The target is a PAAR motif protein.

Target sequence: MTQYPHDLYVVSNTEGGTDPETGFPIPSEPTEVFHCKCRERAAGPGNIIAKESGEVVNYSSKVVMPNGTAKIPANTKIIIKNGDEVILSGDVIRFSDAPQLHCRLWV

Starting minibinder: LIEMIRRNVIRLREEVKALGIDSQPVRNLIIALDKLLAKTERAMERARRAGREDRAEVVKLLNELNYLELIYEYIELENQ

Folding the sequences together gives this model.
Amino acid sequence: MTQYPHDLYVVSNTEGGTDPETGFPIPSEPTEVFHCKCRERAAGPGNIIAKESGEVVNYSSKVVMPNGTAKIPANTKIIIKNGDEVILSGDVIRFSDAPQLHCRLWV
Amino acid sequence: LIEMIRRNVIRLREEVKALGIDSQPVRNLIIALDKLLAKTERAMERARRAGREDRAEVVKLLNELNYLELIYEYIELENQ
């Protein structure tokens, strides 16, 4: 059994807007960029976390990632896949790393 | 909120026991969880008497739980 069986992708959208040269709308198109291997764990009812702001919120999933994983900012949209299957889609509530330990994020 | 933290402390303690590992780190984690549970129960009593939860106390308890969860995850990952 592998420590990190899942694949985490960061989703970025170009905001829809107006092309300043033509005046036509610019379509918003999502892109998925591979970020890291991970292990996703669904939260049970009543799981809560403090955001970096101090606000206490519920989360639906906790994700563990290898030590040294690049930080993913709060509010970044992510997708986690098990092979070809999307198992989680949501916005990052908080990302936490610790020296010489694994990284974590909550959705 | 403090009641939710208490439930999560209890759940984590059950998950730690379910690992089936008899080691000093696991025993220390159980001890730490028992201490956090007692602390959380005292905070519930304070909140009941005051009629409200203290936000700073809630965040502190959550951070303590979050730290013990990190240790649990580390132990679990090392045994994968």

All structures and effects on binding described here came from computational prediction, not laboratory measurement.

## Mutant 1: E73Q

In the starting design, our first template, E73 on helix 3 formed salt bridges with target K62 and R104, hydrogen-bonded to H102 and lay against V64. The E73Q variant was predicted to bind far worse. It had no reliable placement on the target and was dropped. Glutamine keeps glutamate's size, so the missing charge was the likely problem.

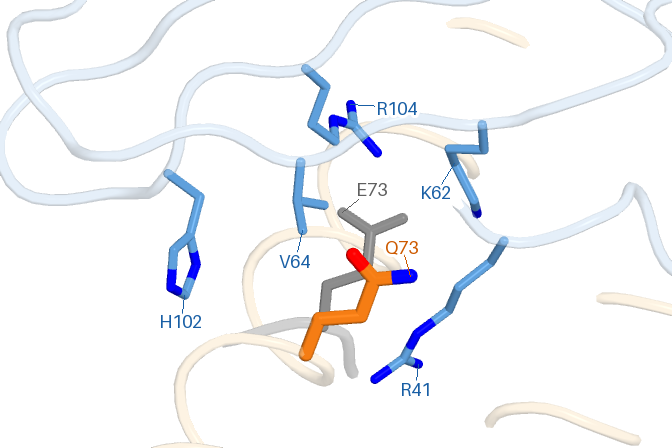
E73Q, with the old side chain gray, the new one orange, and target R41, K62, V64, H102 and R104 blue. In every panel, a dashed line is a polar contact in that particular model; the text follows the consensus of the predictions, so the two can differ.

## Mutant 2: N66E

Binder N66, two turns earlier, hydrogen-bonded to target R104 and rested on W106. With N66E, predicted affinity climbed, and this became the template. The glutamate stayed against W106 and formed salt bridges with target R94 and R104, suggesting that this basic patch preferred an acid. Binder E15 also paired with target R41.

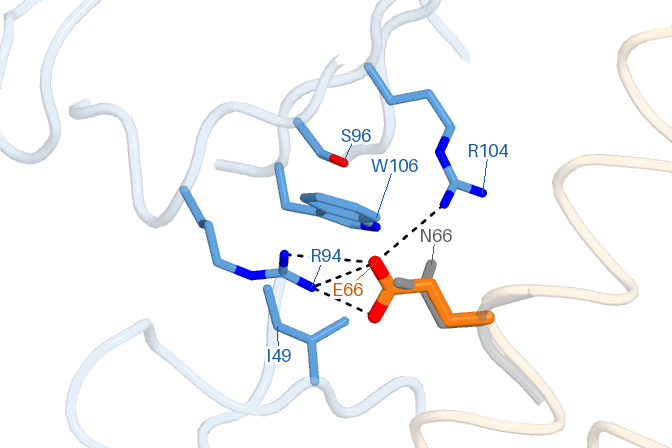
N66E beside target R94, R104 and W106.

## Mutant 3: E73M/Q80F

Binder E73 bridged target K62 and R104, while the terminal Q80 touched target Q3. E73M/Q80F severely hindered modelled binding and was discarded. No credible complex emerged, probably because position 73 again lost its charge, though Q80F may have contributed.

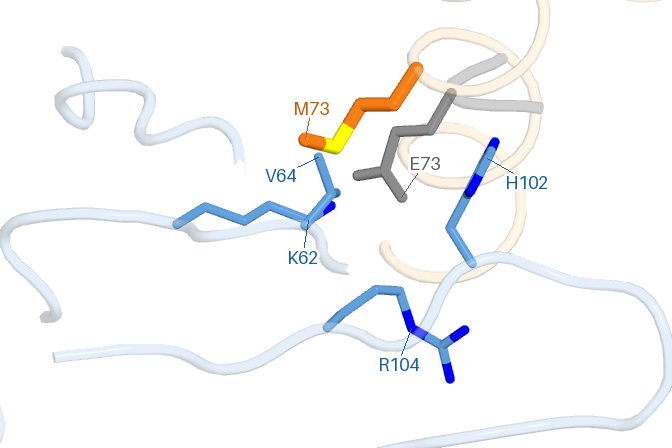
E73M among target K62, V64, H102 and R104.

## Mutant 4: L70A/L77Y

On helix 3, L70 contacted target L101, H102 and R104, and L77 contacted target Q3, Y4 and H102. Predicted affinity for L70A/L77Y was improved, and both mutations were kept. Of those partners, A70 retained only R104 and Y77 only Q3, but binder N8, R11 and V59 gained packing against target G46, P45 and A50, respectively. Less bulk at 70 may have let the helices settle differently, although neither mutation was tested alone.

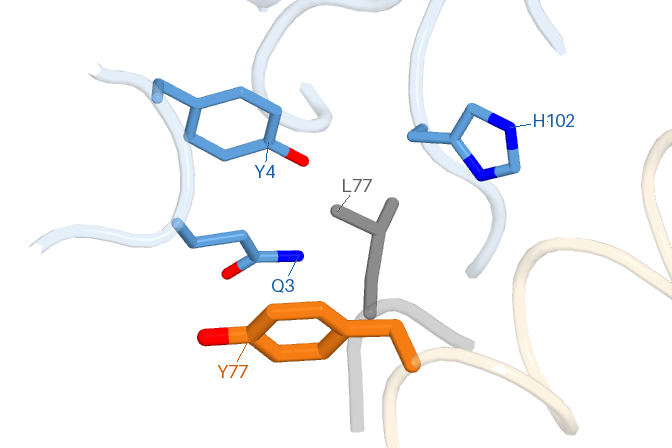
L77Y near target Q3, Y4 and H102.

## Mutant 5: Y67W/Y77N

Binder Y67, midway along helix 3, leaned on target L101, and Y77 on target Q3. The Y67W/Y77N variant came out far worse in predicted binding and was set aside. W67 reached target A98 as well as L101, and N77 hydrogen-bonded to target Q3, so the contacts did not explain the loss.

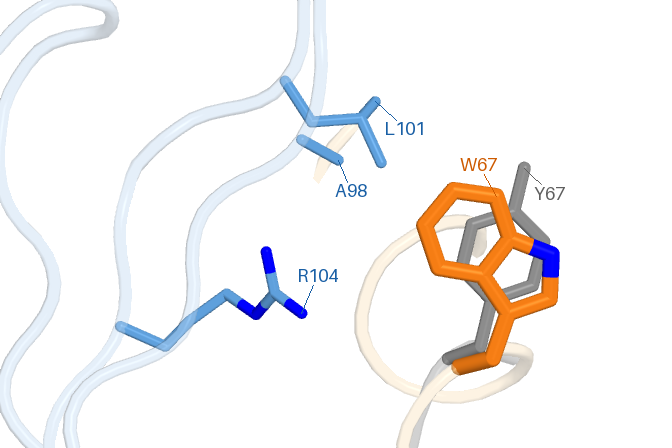
Y67W beside target A98, L101 and R104.

## Mutant 6: L62A/N63D/E66H/Y77L

Binder L62 sat against target I48, I49, A50 and V56. Further along helix 3, N63 hydrogen-bonded to target R94, E66 paired with target R94 and R104, and Y77 touched target Q3. With L62A/N63D/E66H/Y77L, computed affinity fell steeply, and the template stood. The binder could not be placed reliably. Losing both hydrophobic bulk and the E66 salt bridges was a plausible cause, but the four effects were inseparable.

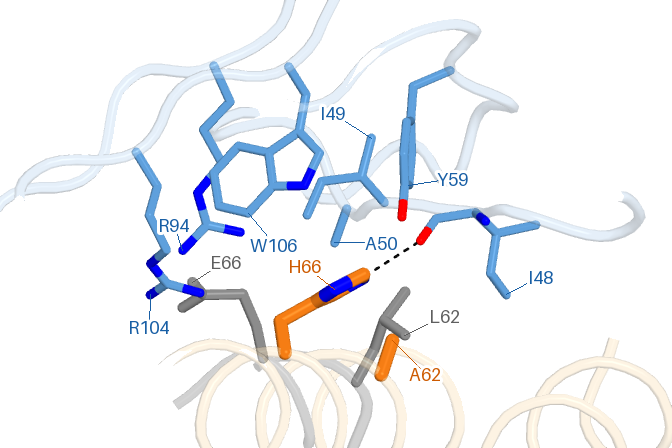
E66H and L62A with target I48, I49, A50, R94, R104 and W106.

## Mutant 7: L62Y/Y77L

Binder L62 covered the hydrophobic patch around target I48, and Y77 met target Q3. L62Y/Y77L greatly weakened predicted binding and was rejected. The binder shifted: Y62 held only target A50, through packing and a backbone hydrogen bond, and binder R55 and V59 lost target G54. L77 regained target Y4, V64 and H102. Tyrosine probably fitted the patch poorly, though the reversion at 77 could also have mattered.

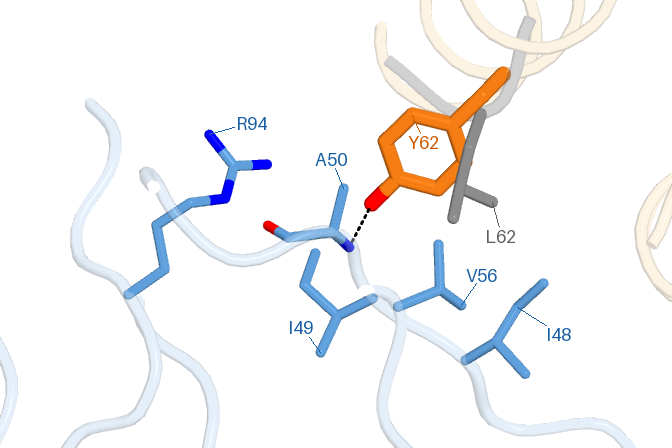
L62Y near target I48, I49, A50 and V56.

## Mutant 8: N63D/E69Q

Binder N63 hydrogen-bonded to target R94, while E69 only grazed target K62. Predicted affinity for N63D/E69Q was essentially unaltered, so the template stayed. D63 made a salt bridge with R94, and Q69 remained marginal. Perhaps that bridge added little because binder E66 already engaged the same arginine.

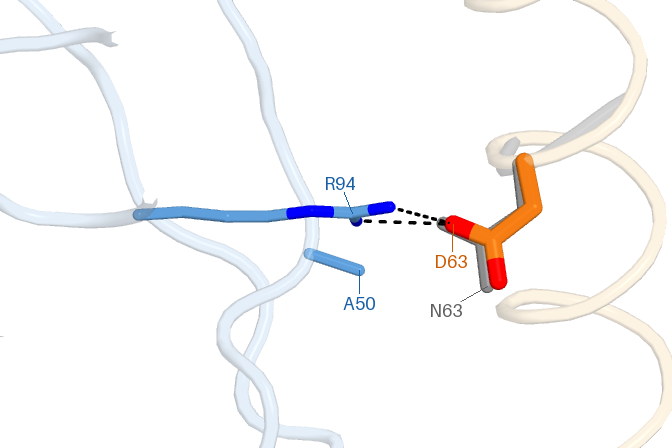
N63D with target A50 and R94.

## Mutant 9: Y67Q/A70I

Binder Y67 lay against target L101, and A70 against target R104. The prediction for Y67Q/A70I was much poorer binding, and neither mutation was kept. No dependable arrangement was found. A branched isoleucine might have crowded R104, or glutamine might have been a poor substitute for the aromatic ring on L101.

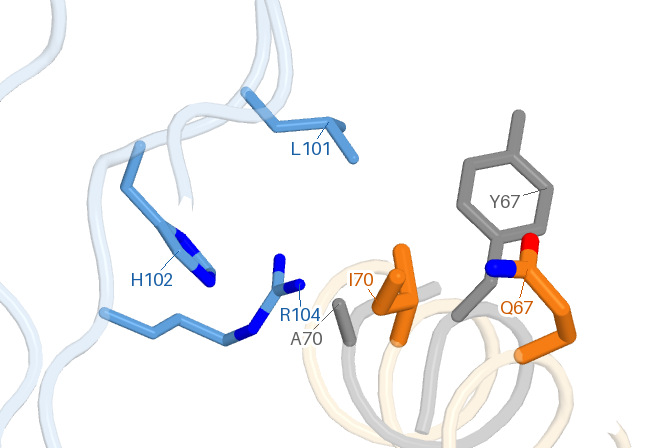
A70I and Y67Q near target L101, H102 and R104.

## Mutant 10: R11E/E66Q

R11 on binder helix 1 touched target P45, while E66 bridged target R94 and R104 and contacted I49 and W106. Under R11E/E66Q, expected affinity dropped sharply, and the pair was discarded. The docking became uncertain. Neutralizing 66 plausibly undid the earlier gain there, but the charge reversal at 11 may have shared the blame.

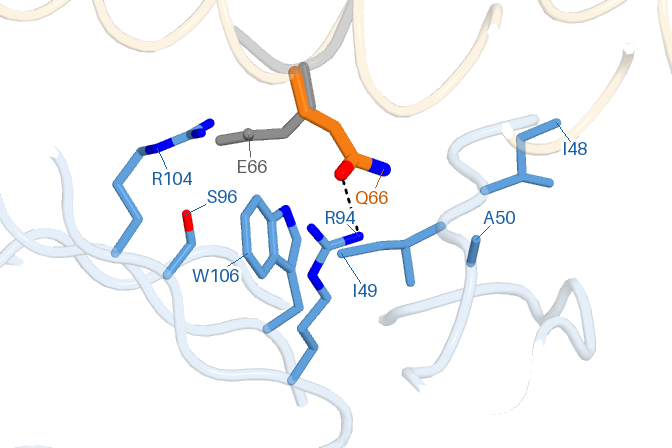
E66Q among target I49, R94, R104 and W106.

## Mutant 11: L62Y/A70I

Binder L62 occupied the patch formed by target I48, I49, A50 and V56, and A70 abutted target R104. L62Y/A70I badly hurt modelled binding, leaving the template unchanged. There was no trustworthy complex to inspect. Both mutations enlarged side chains facing the target, so crowding seemed likely.

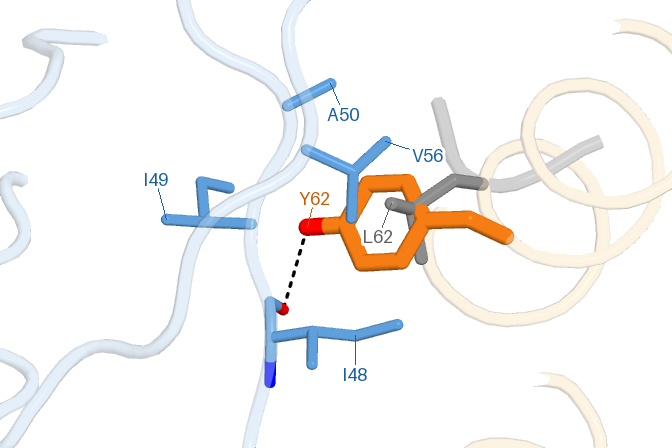
L62Y with target I48, I49, A50 and V56.

## Mutant 12: L1M/I2L

At the binder's N terminus, L1 touched target V56, and I2 had no persistent partner. Computed affinity for L1M/I2L was higher, and both entered the template. Binder M1 still touched V56 and L2 stayed out of the interface, so the contacts offered no clear reason.

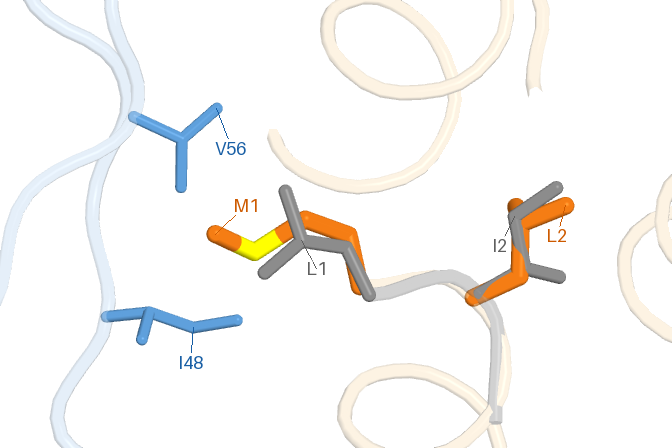
L1M and I2L with target I48 and V56.

## Mutant 13: R55P/L65F

On helix 3, R55 brushed target G54, and L65 made no lasting target contact. The R55P/L65F variant was predicted to bind worse and was dropped. Neither new residue engaged the target, and binder E66 lost its salt bridge to target R94, although Y77 picked up target R39. Proline, lacking an amide hydrogen, may have disturbed the helix.

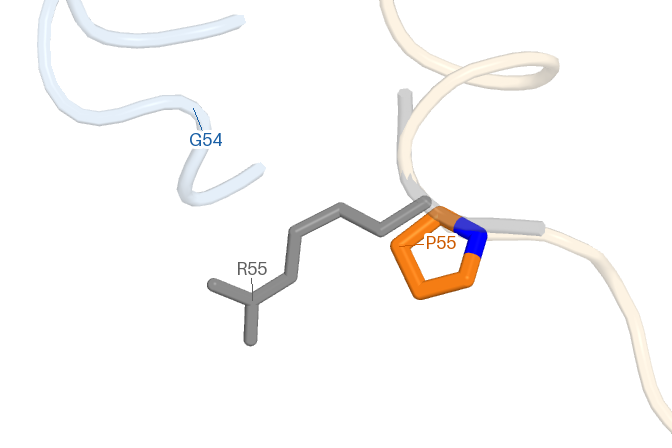
R55P near target G54.

## Mutant 14: N8S/L62W/A70Q/E73R

Binder N8 hydrogen-bonded to the backbone of target G46, L62 covered the hydrophobic patch, A70 met target R104, and E73 held target K62 and H102. With N8S/L62W/A70Q/E73R, predicted affinity plunged, and nothing was carried forward. No convincing binding mode remained. Arginine facing a lysine and extra bulk at 62 and 70 were all reasonable suspects.

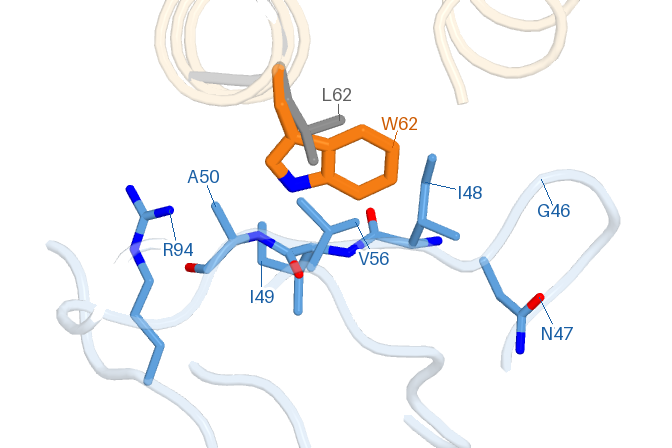
L62W, overlaid on the template's pose, near target I48, I49, A50 and V56.

## Mutant 15: K60S/L65F/E69Q/Y77M

Binder K60 and L65 had no stable target contacts, E69 skimmed target K62, and Y77 rested on target Q3. K60S/L65F/E69Q/Y77M helped predicted binding and became the template. Q69 now hydrogen-bonded to K62, and M77 reached target H102 as well as Q3. S60 and F65 stayed clear, and binder E66 lost its bridge to target R94. Flexible methionine may have fitted better than tyrosine, but no single mutation could be credited.

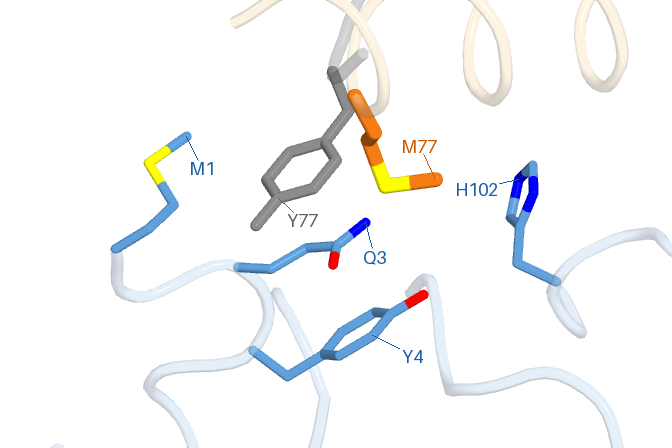
Y77M near target M1, Q3, Y4 and H102.

## Mutant 16: R11G

Binder R11 lay against P45 in a target loop. Predicted affinity for R11G was compromised, so arginine stayed. Glycine lost that contact, and the distant salt bridge between binder E76 and target R41 also disappeared. Lost packing and a less stable helix 1 could both have contributed.

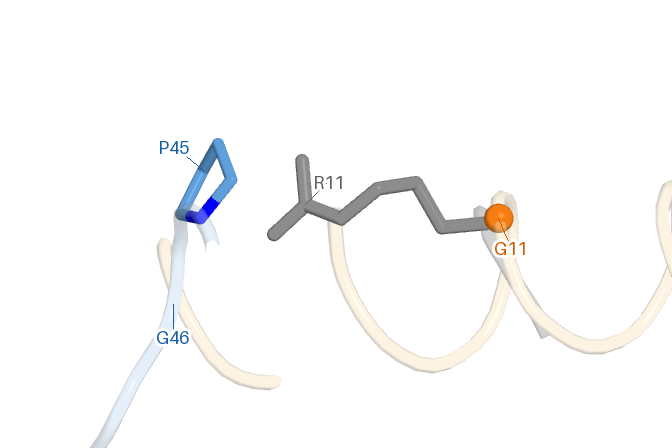
R11G beside target P45 and G46.

## Mutant 17: Y67W

Binder Y67 still rested on target L101. On its own, Y67W was predicted to bind about the same, and tyrosine was retained. Tryptophan again added target A98, apparently to little effect. This pointed to Y77N as the likelier liability in mutant 5, although the template had since changed.

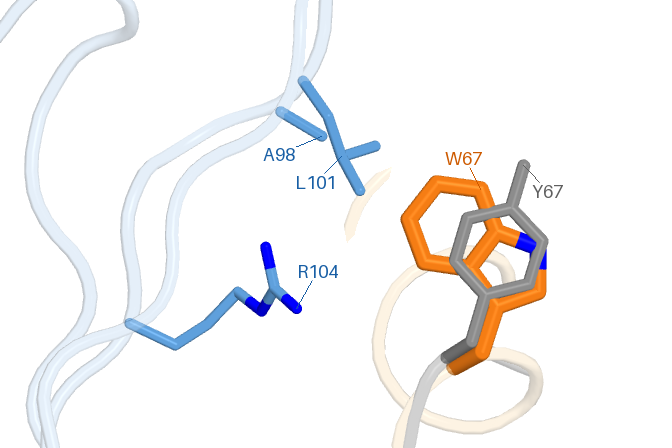
Y67W with target A98, L101 and R104.

## Mutant 18: E66A/Y74F

Binder E66 paired with target R104 and lay against I49 and W106, while Y74 touched target L101. With E66A/Y74F, modelled affinity declined, and the template held. F74 preserved the L101 contact, whereas A66 scarcely reached its three former partners, making the lost glutamate the more probable cause.

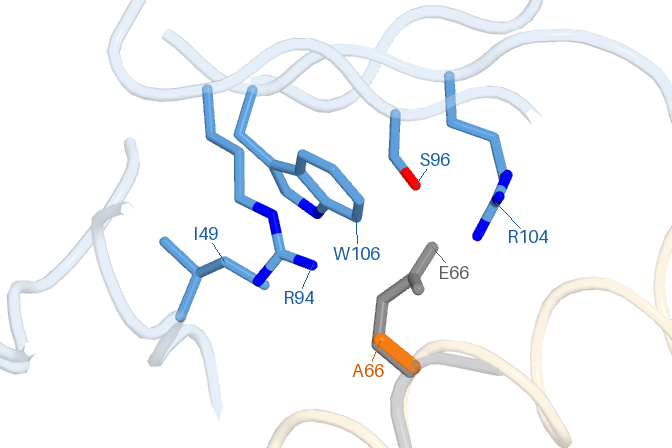
E66A near target I49, R94, R104 and W106.

## Mutant 19: A70S/E73S

Binder A70 contacted target R104, and E73 made a salt bridge to target K62 and a hydrogen bond to H102. A70S/E73S strongly hindered predicted binding and was not kept. S70 still met R104, but S73 hardly reached either partner. Serine at 73 probably lacked both the length and the charge required.

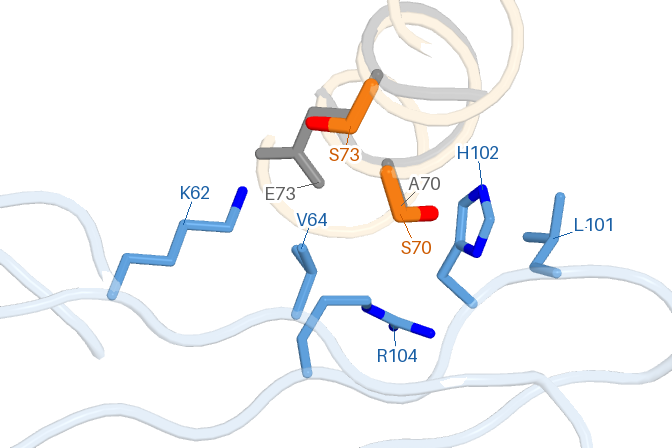
E73S and A70S with target K62, H102 and R104.

## The best design

Mutant 15 was the best overall, with predicted binding far better than at the start and a confidently modelled interface. It carried L1M/I2L/K60S/L65F/N66E/E69Q/L70A/L77M.

Final sequence: MLEMIRRNVIRLREEVKALGIDSQPVRNLIIALDKLLAKTERAMERARRAGREDRAEVVSLLNEFEYLQAIYEYIEMENQ

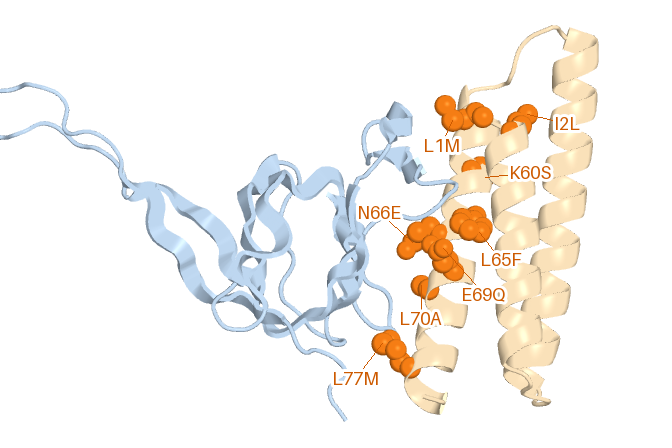
The final complex, with the target pale blue, the binder pale orange and side chains changed from the start as orange spheres.

## What this target wants

The predictions favored a helix 3 that presented glutamates to the target's basic strand residues: E66 to R104, and E73 to K62 and the nearby loop residue H102. They also favored leucine at binder 62, against target I48, I49, A50 and V56. Every mutant replacing L62 or E73 fared far worse, though L62 was never changed alone.

Around this core, the preferred designs had a small alanine at 70, aromatic rings at 67 and 74 against target L101, and methionine at 77 beside target Q3 and H102. On helix 1, M4, N8 and R11 held the target's P45 to I48 stretch. The predictions argued against removing either key glutamate, resizing L62 or putting glycine at 11. Less certainly, since these changes came only in combinations, they disfavored bulk at 70, proline at 55 and asparagine at 77.